Client: A lone tryptophan sits in the site, on a helix next to a strand. The target is a DUF960 domain-containing protein from Enterococcus, and the binder is a nanobody.

The target sequence is: MAKEEKEMFQNKGQRYVTKGVMDSLPVEFQALCWNLIDQNVQKQLPLDYLQIFEFSTEKGNQKLVHRQEEPEERKEYLISPKLCLKSVSQKIWVIDSGEYQTMLLPEEY

The starting nanobody is: QVQLVESGGRLVQTGGSLRLSCAASGDILNILLMGWFRQAPGKEREFVAAIWRWTGTTYYADSVAGRFTISRDNAKNTVALQMNSLKPEDTAIYYCAAETLPDLIGEFDYWGQGTQVTVSS

Computed backbone of the complex, before any changes:
């Protein structure tokens, strides 16, 4: 009981995106972030309540880093220029607050 | 594994229209992107169009923009390519492609066997 970890991101019915994210991140990248979380839930991987997504440009390529602190995990993705009409440099948080999940900019916390 | 089956390729005249279809089966729940590529005789395979399955966001090569439309039917796990104002330079084998693992997004993992489109003068 005391060592039982809460399973994160199980309830998809209460997901929110802030205006800051809506204004700064293309909807397909928002959906990619949610999908990456959902793939890890499907694989029954231990998830931190805080999921961190870092979009950046590296030598003209669109890069995405998906990471969490506990347990520490990090995975890197490259996105083809053919599928990226607009470069994005933006840090995004997704937080599981229990009843709902929110995608937000770190400065909005 | 994902299996892709194209259909609809045939001979059409310049200025005509054609609709290609691609059906996906197998481990389809994790498909992120579907798209179309083409390869003309003696040329390298080139990107034609792609669509994100969950948002419907579309991308087109400059050579087909405004003439071709990619669409999806997630209930049937299909994508279609509506090709209008066809030109002889559109003659090619058209391949359906899908991507399920996003380590390198835009490098499609699965390919159909192709369907021949021939546009006559």
């Amino acid at each position: 009981m005391a060592k039982e970890e809460k399973e994160m991101f199980q309830n998809k019915g209460q997901r929110y995106v802030t205006k800051g994210v809506m204004d700064s991140l293309p909807v397909e990248f928002q959906a990619l972030c949610w999908n990456l979380i959902d793939q890890n839930v499907q694989k029954q991987l231990p998830l931190d309540y805080l999921q961190i997504f870092e979009f950046s440009t590296e030598k003209g390529n669109q890069k995405l880093v998906h990471r969490q602190e506990e347990p520490e995990e990090r995975k890197e993705y490259l996105i083809s220029p053919k599928l990226c009409l607009k470069s994005v440099s933006q840090k995004i948080w997704v937080i599981d607050s229990g009843e709902y999940q929110t995608m937000l900019l770190p400065e909005e916390y | 594994q994902v299996q892709l089956v194209e259909s609809g390729g045939r001979l059409v005249q310049t200025g005509g229209s054609l609709r290609l279809s691609c059906a996906a089966s197998g481990d389809i729940l994790n498909i992120l992107l579907m798209g179309w590529f083409r390869q003309a005789p003696g040329k390298e395979r080139e990107f034609v169009a792609a669509i994100w399955r969950w948002t419907g966001t579309t991308y087109y090569a400059d050579s087909v923009a405004g003439r071709f439309t990619i669409s999806r039917d997630n209930a049937k796990n299909t994508v279609a390519l509506q090709m209008n104002s066809l030109k002889p330079e559109d003659t090619a084998i058209y391949y359906c492609a899908a991507e399920t693992l996003p380590d390198l997004i835009g490098e499609f993992d699965y390919w159909g066997q192709g369907t021949q489109v021939t546009v006559s003068s």

How should I read what follows?

Consultant: Every structure and binding outcome here is a computed estimate, with no measurement behind it. Numbering is sequential along each chain, without an antibody scheme. Each mutant is compared with the template, the best nanobody so far.

Client: What does Asp103Ser do in CDR3?

Consultant: It is predicted to bind worse. Asp103 forms a salt bridge with target Lys75 and a backbone hydrogen bond with target Leu78. The mutant has no reliable placement, so I can only infer that losing the negative charge matters.

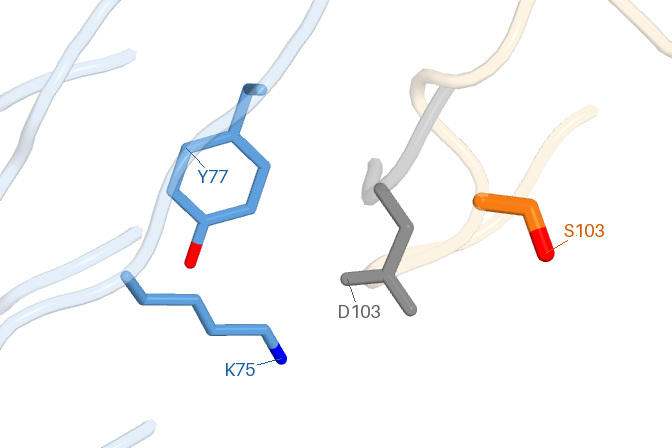
Asp103Ser is overlaid on the template's pose near target Lys75 and Tyr77, with the old side chain gray, the new one orange and target residues blue. Dashes in these pictures mark polar contacts in a single prediction; the text counts only contacts that most of the models share.

Client: And Thr55Tyr, in CDR2?

Consultant: Predicted affinity decreases. Thr55 only grazes target Val27, Glu28 and Ala31, and the tyrosine version cannot be positioned with confidence. A large ring may not fit so close to the helix.

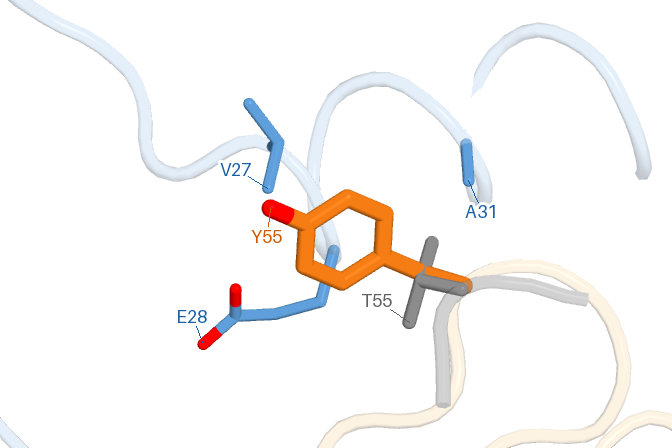
Thr55Tyr is shown beside target Val27, Glu28 and Ala31.

Client: How does Ile105Asp fare in CDR3?

Consultant: It underperforms in silico. Ile105 packs against target Leu32, Tyr77 and Ile79, while its backbone hydrogen-bonds to that of target Leu78 and Ser80. No dependable binding mode emerges with aspartate, probably because burying a charge among hydrophobic groups is costly.

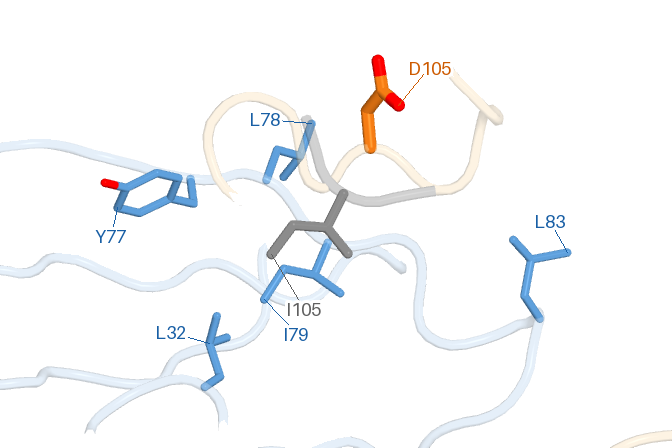
Ile105Asp appears with target Leu32, Tyr77, Leu78, Ile79 and Leu83.

Client: What about Thr57Asn, in CDR2?

Consultant: Predicted binding is greatly reduced. Thr57 merely brushes target Glu28, and the mutant's placement is uncertain. So faint a contact does not explain the loss.

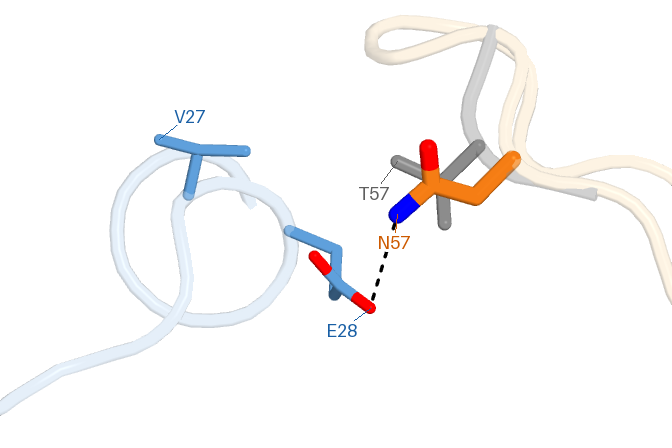
Thr57Asn is drawn near target Val27 and Glu28.

Client: What happens with Leu101Ala, in CDR3?

Consultant: The modelled interface improves, and this becomes the template. Leu101 has no consistent target contact, and alanine just skims target Tyr77, but the nanobody repositions. In CDR1, Asn30 gains a hydrogen bond to target Lys43, and the binder's Leu32 settles against target Asn35 and Leu36. Meanwhile binder Trp52 and Tyr59 give up their respective packing and hydrogen bond with target Glu28, and Ile105 its packing with target Ile79. Trimming the side chain may permit a better overall fit.

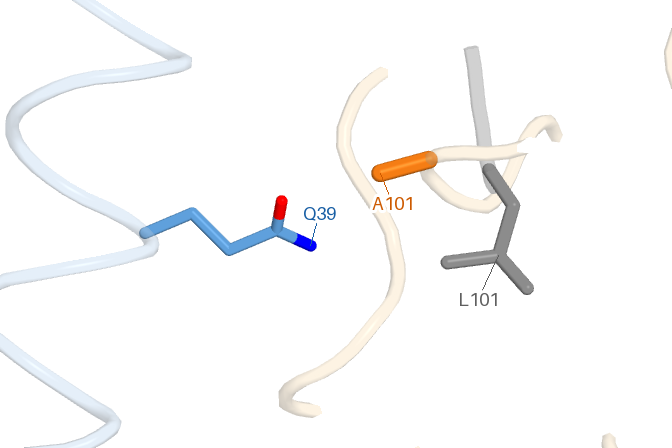
Leu101Ala is shown with target Gln39.

Client: And Asp103Glu?

Consultant: This mutant is predicted to bind better, so Glu103 joins Ala101 in the template. In the shifted pose, both acids make the same backbone hydrogen bond to target Leu78. Glutamate keeps the charge and reaches farther, but the contacts do not reveal why that helps.

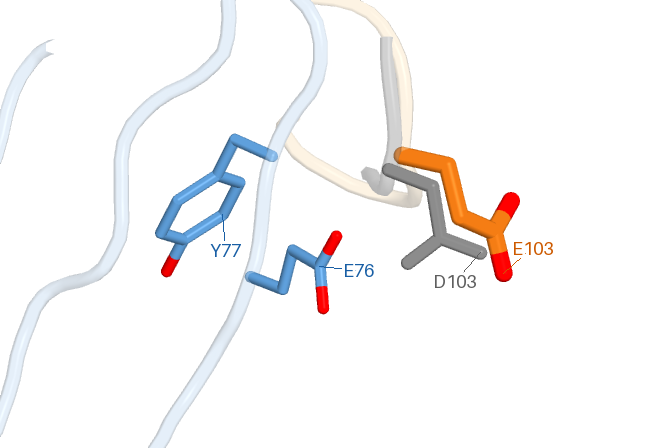
Asp103Glu appears beside target Glu76 and Tyr77.

Client: What does Trp52Leu do in CDR2?

Consultant: Predicted affinity decreases sharply. Trp52 lies against target Ala31, Leu32, Asn35 and Leu83, and leucine keeps all but Leu83. Binder Tyr59 picks up that contact, yet Leu29 loses its backbone hydrogen bond to target Gln39, the binder's Leu32 leaves target Leu36, and Glu107 loses its hydrogen bond to target Ser80. The broad ring seems necessary to span this surface.

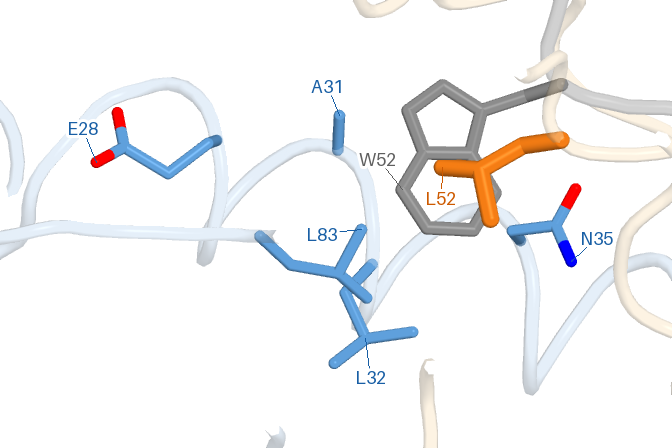
Trp52Leu is drawn among target Glu28, Ala31, Leu32, Asn35 and Leu83.

Client: How about Pro102Thr, in CDR3?

Consultant: The modelled interface deteriorates badly. Either residue makes only glancing contact with target Tyr77, but the pose moves. New packing forms on target Glu28, Leu32 and Leu83, while CDR1 loses its hydrogen bonds to target Gln39 and Lys43 and its packing on Leu36. Proline restricts the backbone, so replacing it may loosen this template's seating.

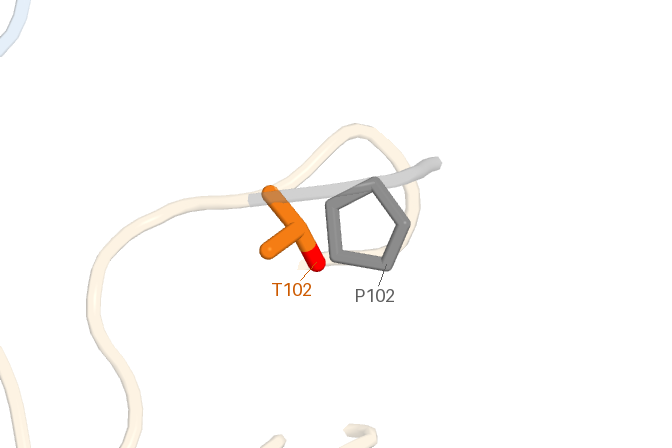
Pro102Thr is shown with no target residue close enough to draw.

Client: And Leu104Val, in the same loop?

Consultant: Predicted binding is essentially unchanged, and the template keeps leucine. Leu104 rests on target Leu78, Ile79 and Ser80, and the shorter valine misses Ile79. The binder's Leu32 and Trp54 also lose packing on target Leu36 and Asn35, respectively, with little apparent cost.

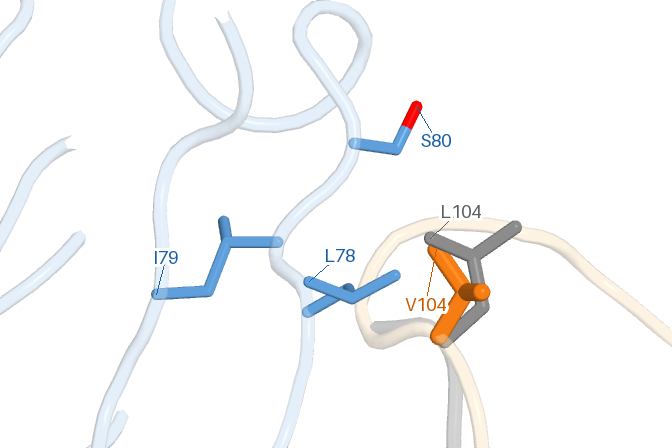
Leu104Val appears against target Leu78, Ile79 and Ser80.

Client: What comes of Glu107Trp, also in CDR3?

Consultant: It is predicted to bind far worse. Glu107 hydrogen-bonds to target Ser80 and forms a salt bridge with target Lys82. Tryptophan instead spreads over target Leu78 through Pro81, and binder Leu104 comes away from Ser80. Binder Gly106 gains a backbone hydrogen bond to Ser80, but that and the added packing apparently cannot replace the charge pairing.

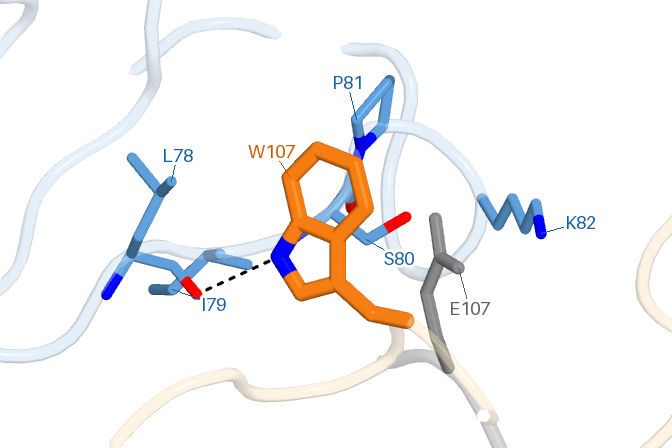
Glu107Trp is drawn with target Leu78, Ile79, Ser80, Pro81 and Lys82.

Client: What if two swaps are combined, as Trp52Leu/Pro102Thr?

Consultant: The pair underperforms heavily in silico. No trustworthy pose remains in which to trace Trp52's packing or Pro102's light contact with target Tyr77. Each swap is harmful alone on this template, and neither rescues the other.

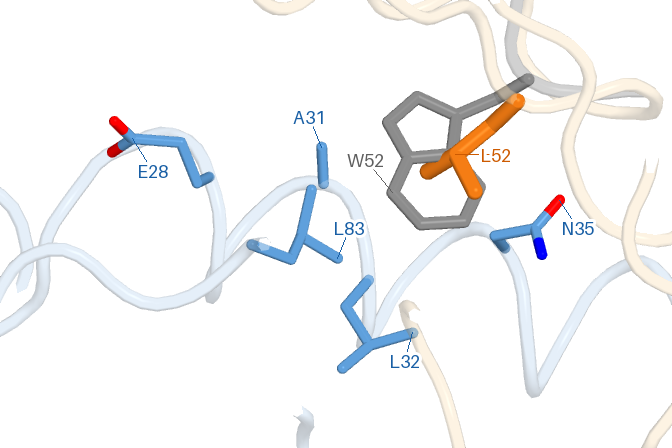
The Trp52Leu swap of the pair is shown near target Glu28, Ala31, Leu32, Asn35 and Leu83.

Client: And Trp52Gln?

Consultant: Predicted binding is severely reduced, and the nanobody finds no convincing position. Glutamine is smaller and more polar than tryptophan, so it presumably covers target Ala31, Leu32 and Leu83 poorly.

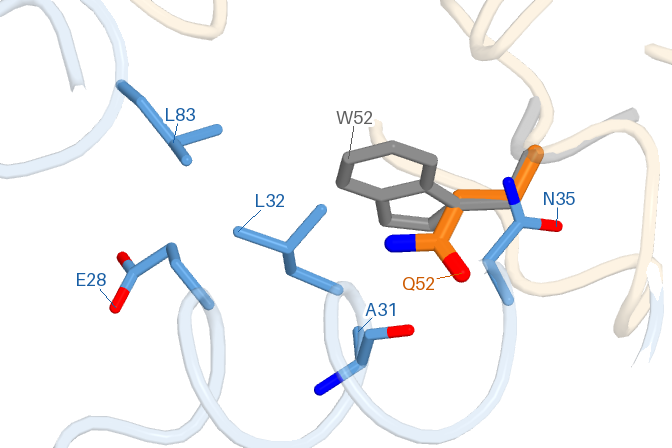
Trp52Gln is overlaid on the template's pose beside target Glu28, Ala31, Leu32, Asn35 and Leu83.

Client: How does Ile105Ala/Gly106His fare in CDR3?

Consultant: Predicted affinity decreases steeply. In the template, Ile105 packs against target Leu32 and Tyr77, and Gly106 passes lightly over target Ser80, Lys82 and Leu83. The mutant's binding mode is unresolved. Alanine could leave a cavity and histidine could crowd the target loop, but their effects cannot be separated.

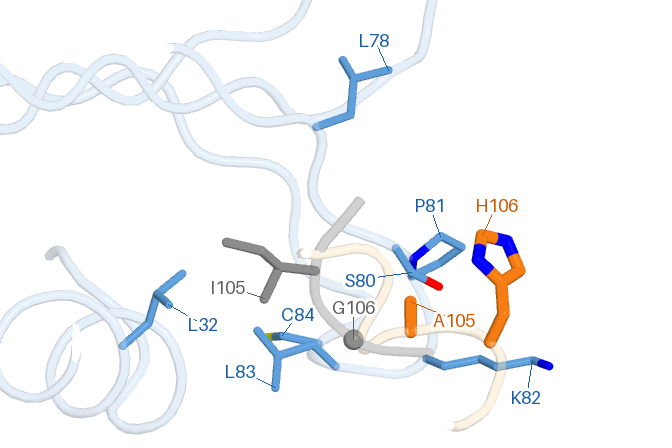
Ile105Ala/Gly106His is overlaid on the template's pose near target Leu32, Leu78 and Ser80 through Cys84.

Client: What about Tyr59Trp, in CDR2?

Consultant: This one is predicted to bind much worse. Tyr59 only skirts target Glu28 and Ala31, whereas tryptophan packs against target Leu83. Binder Thr57 gains packing on target Ala31, but Leu29 loses its backbone hydrogen bond to target Gln39. The larger ring may tip CDR1 away from the helix.

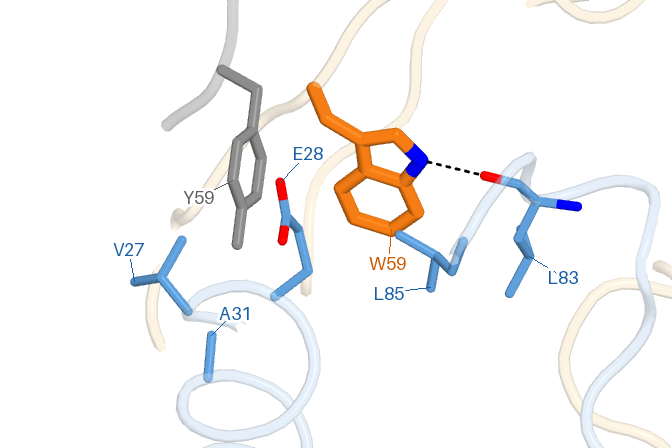
Tyr59Trp appears with target Val27, Glu28, Ala31, Leu83 and Leu85.

Client: What does Asn30Asp/Pro102Thr do, across CDR1 and CDR3?

Consultant: It outperforms the template in silico, and both swaps are carried forward. Asn30's hydrogen bond to target Lys43 becomes a salt bridge from Asp30, whose backbone also bonds to target Gln39. Thr102 still just grazes target Tyr77. Since Pro102Thr alone hurts, the charge pair plausibly secures CDR1 and drives the gain, although no mutant has Asp30 without Thr102.

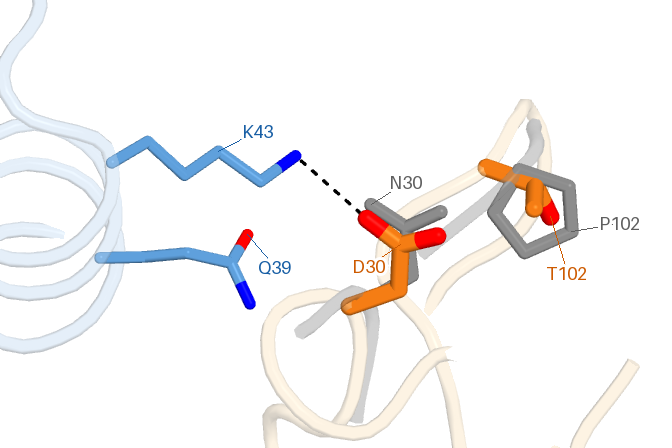
Asn30Asp/Pro102Thr is shown with target Gln39 and Lys43.

Client: And Trp52Leu on this template?

Consultant: The modelled interface deteriorates markedly. Leucine holds on to target Ala31 and Asn35 but not Leu32 or Leu83. Although the binder's Leu32 now meets the target's Leu32, binder Thr55 loses its hydrogen bond to target Asn35, and binder Leu29 and Leu104 lose packing on target Lys43 and Ser80. Even with Asp30 present, the large ring appears to be needed.

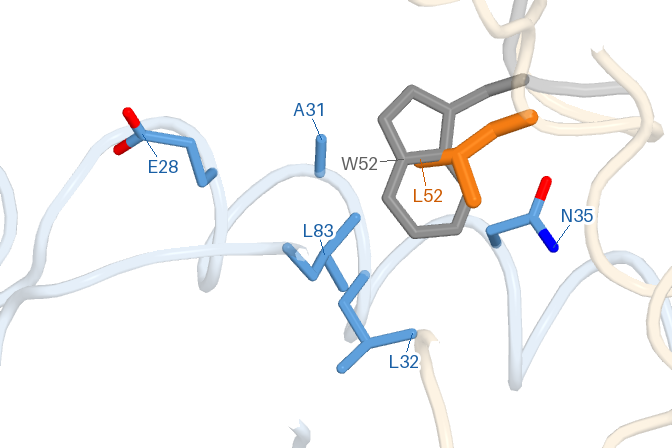
Trp52Leu is drawn beside target Glu28, Ala31, Leu32, Asn35 and Leu83.

Client: How about Leu104Ile?

Consultant: Predicted affinity stays about level, so leucine remains. Leu104 packs against target Leu78 and Ser80, which isoleucine only brushes, and binder Leu29 slips off target Lys43. As with valine, snug packing here seems to matter little.

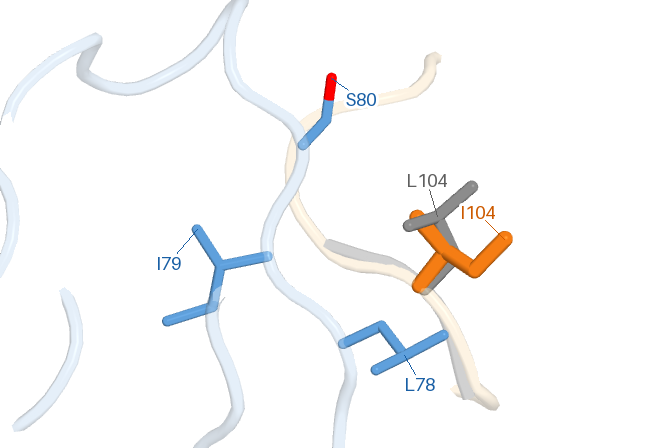
Leu104Ile appears near target Leu78, Ile79 and Ser80.

Client: Which design is best overall?

Consultant: It is Asn30Asp/Leu101Ala/Pro102Thr/Asp103Glu, which has a confidently modelled interface and is predicted to bind far better than the starting nanobody.

Its sequence is: QVQLVESGGRLVQTGGSLRLSCAASGDILDILLMGWFRQAPGKEREFVAAIWRWTGTTYYADSVAGRFTISRDNAKNTVALQMNSLKPEDTAIYYCAAETATELIGEFDYWGQGTQVTVSS

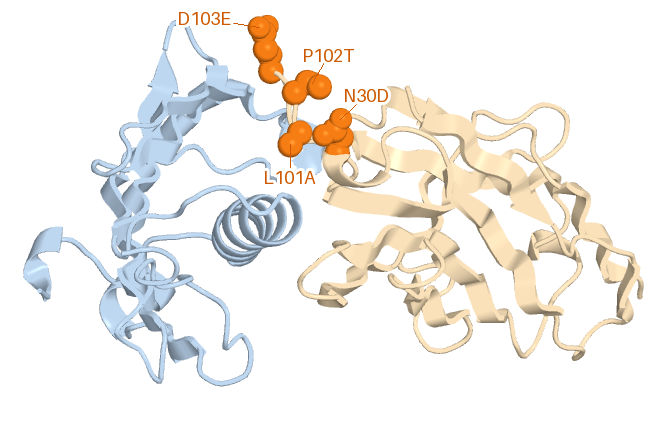
The whole final complex has the target in pale blue, the binder in pale orange and the side chains that differ from the start as orange spheres.

Client: So what does this target want from a binder?

Consultant: The predictions favor gripping both helix and strand. Along the helix, the backbone of binder residues 29 to 31 bonds to target Gln39, and an acid at 30 pairs with target Lys43. Binder Trp54 and Thr55 hydrogen-bond to target Asn35, with Thr55 also resting on the site's tryptophan, Trp34. Position 52 calls for a broad aromatic ring reaching from the helix to target Leu83.

Along the strand, binder residues 103 and 105 pair their backbone with target Leu78, and 105 also with Ser80. The models prefer glutamate at 103, a sizeable hydrophobic side chain at 105, an acid at 107 facing target Lys82, and small alanine at 101. Position 104 accepts leucine, valine or isoleucine.

They disfavor shrinking Trp52, putting a charge at 105, removing the acids at 103 or 107, adding bulk at 55 or 59, and placing asparagine at 57. Threonine at 102 is favored only in the company of Asp30.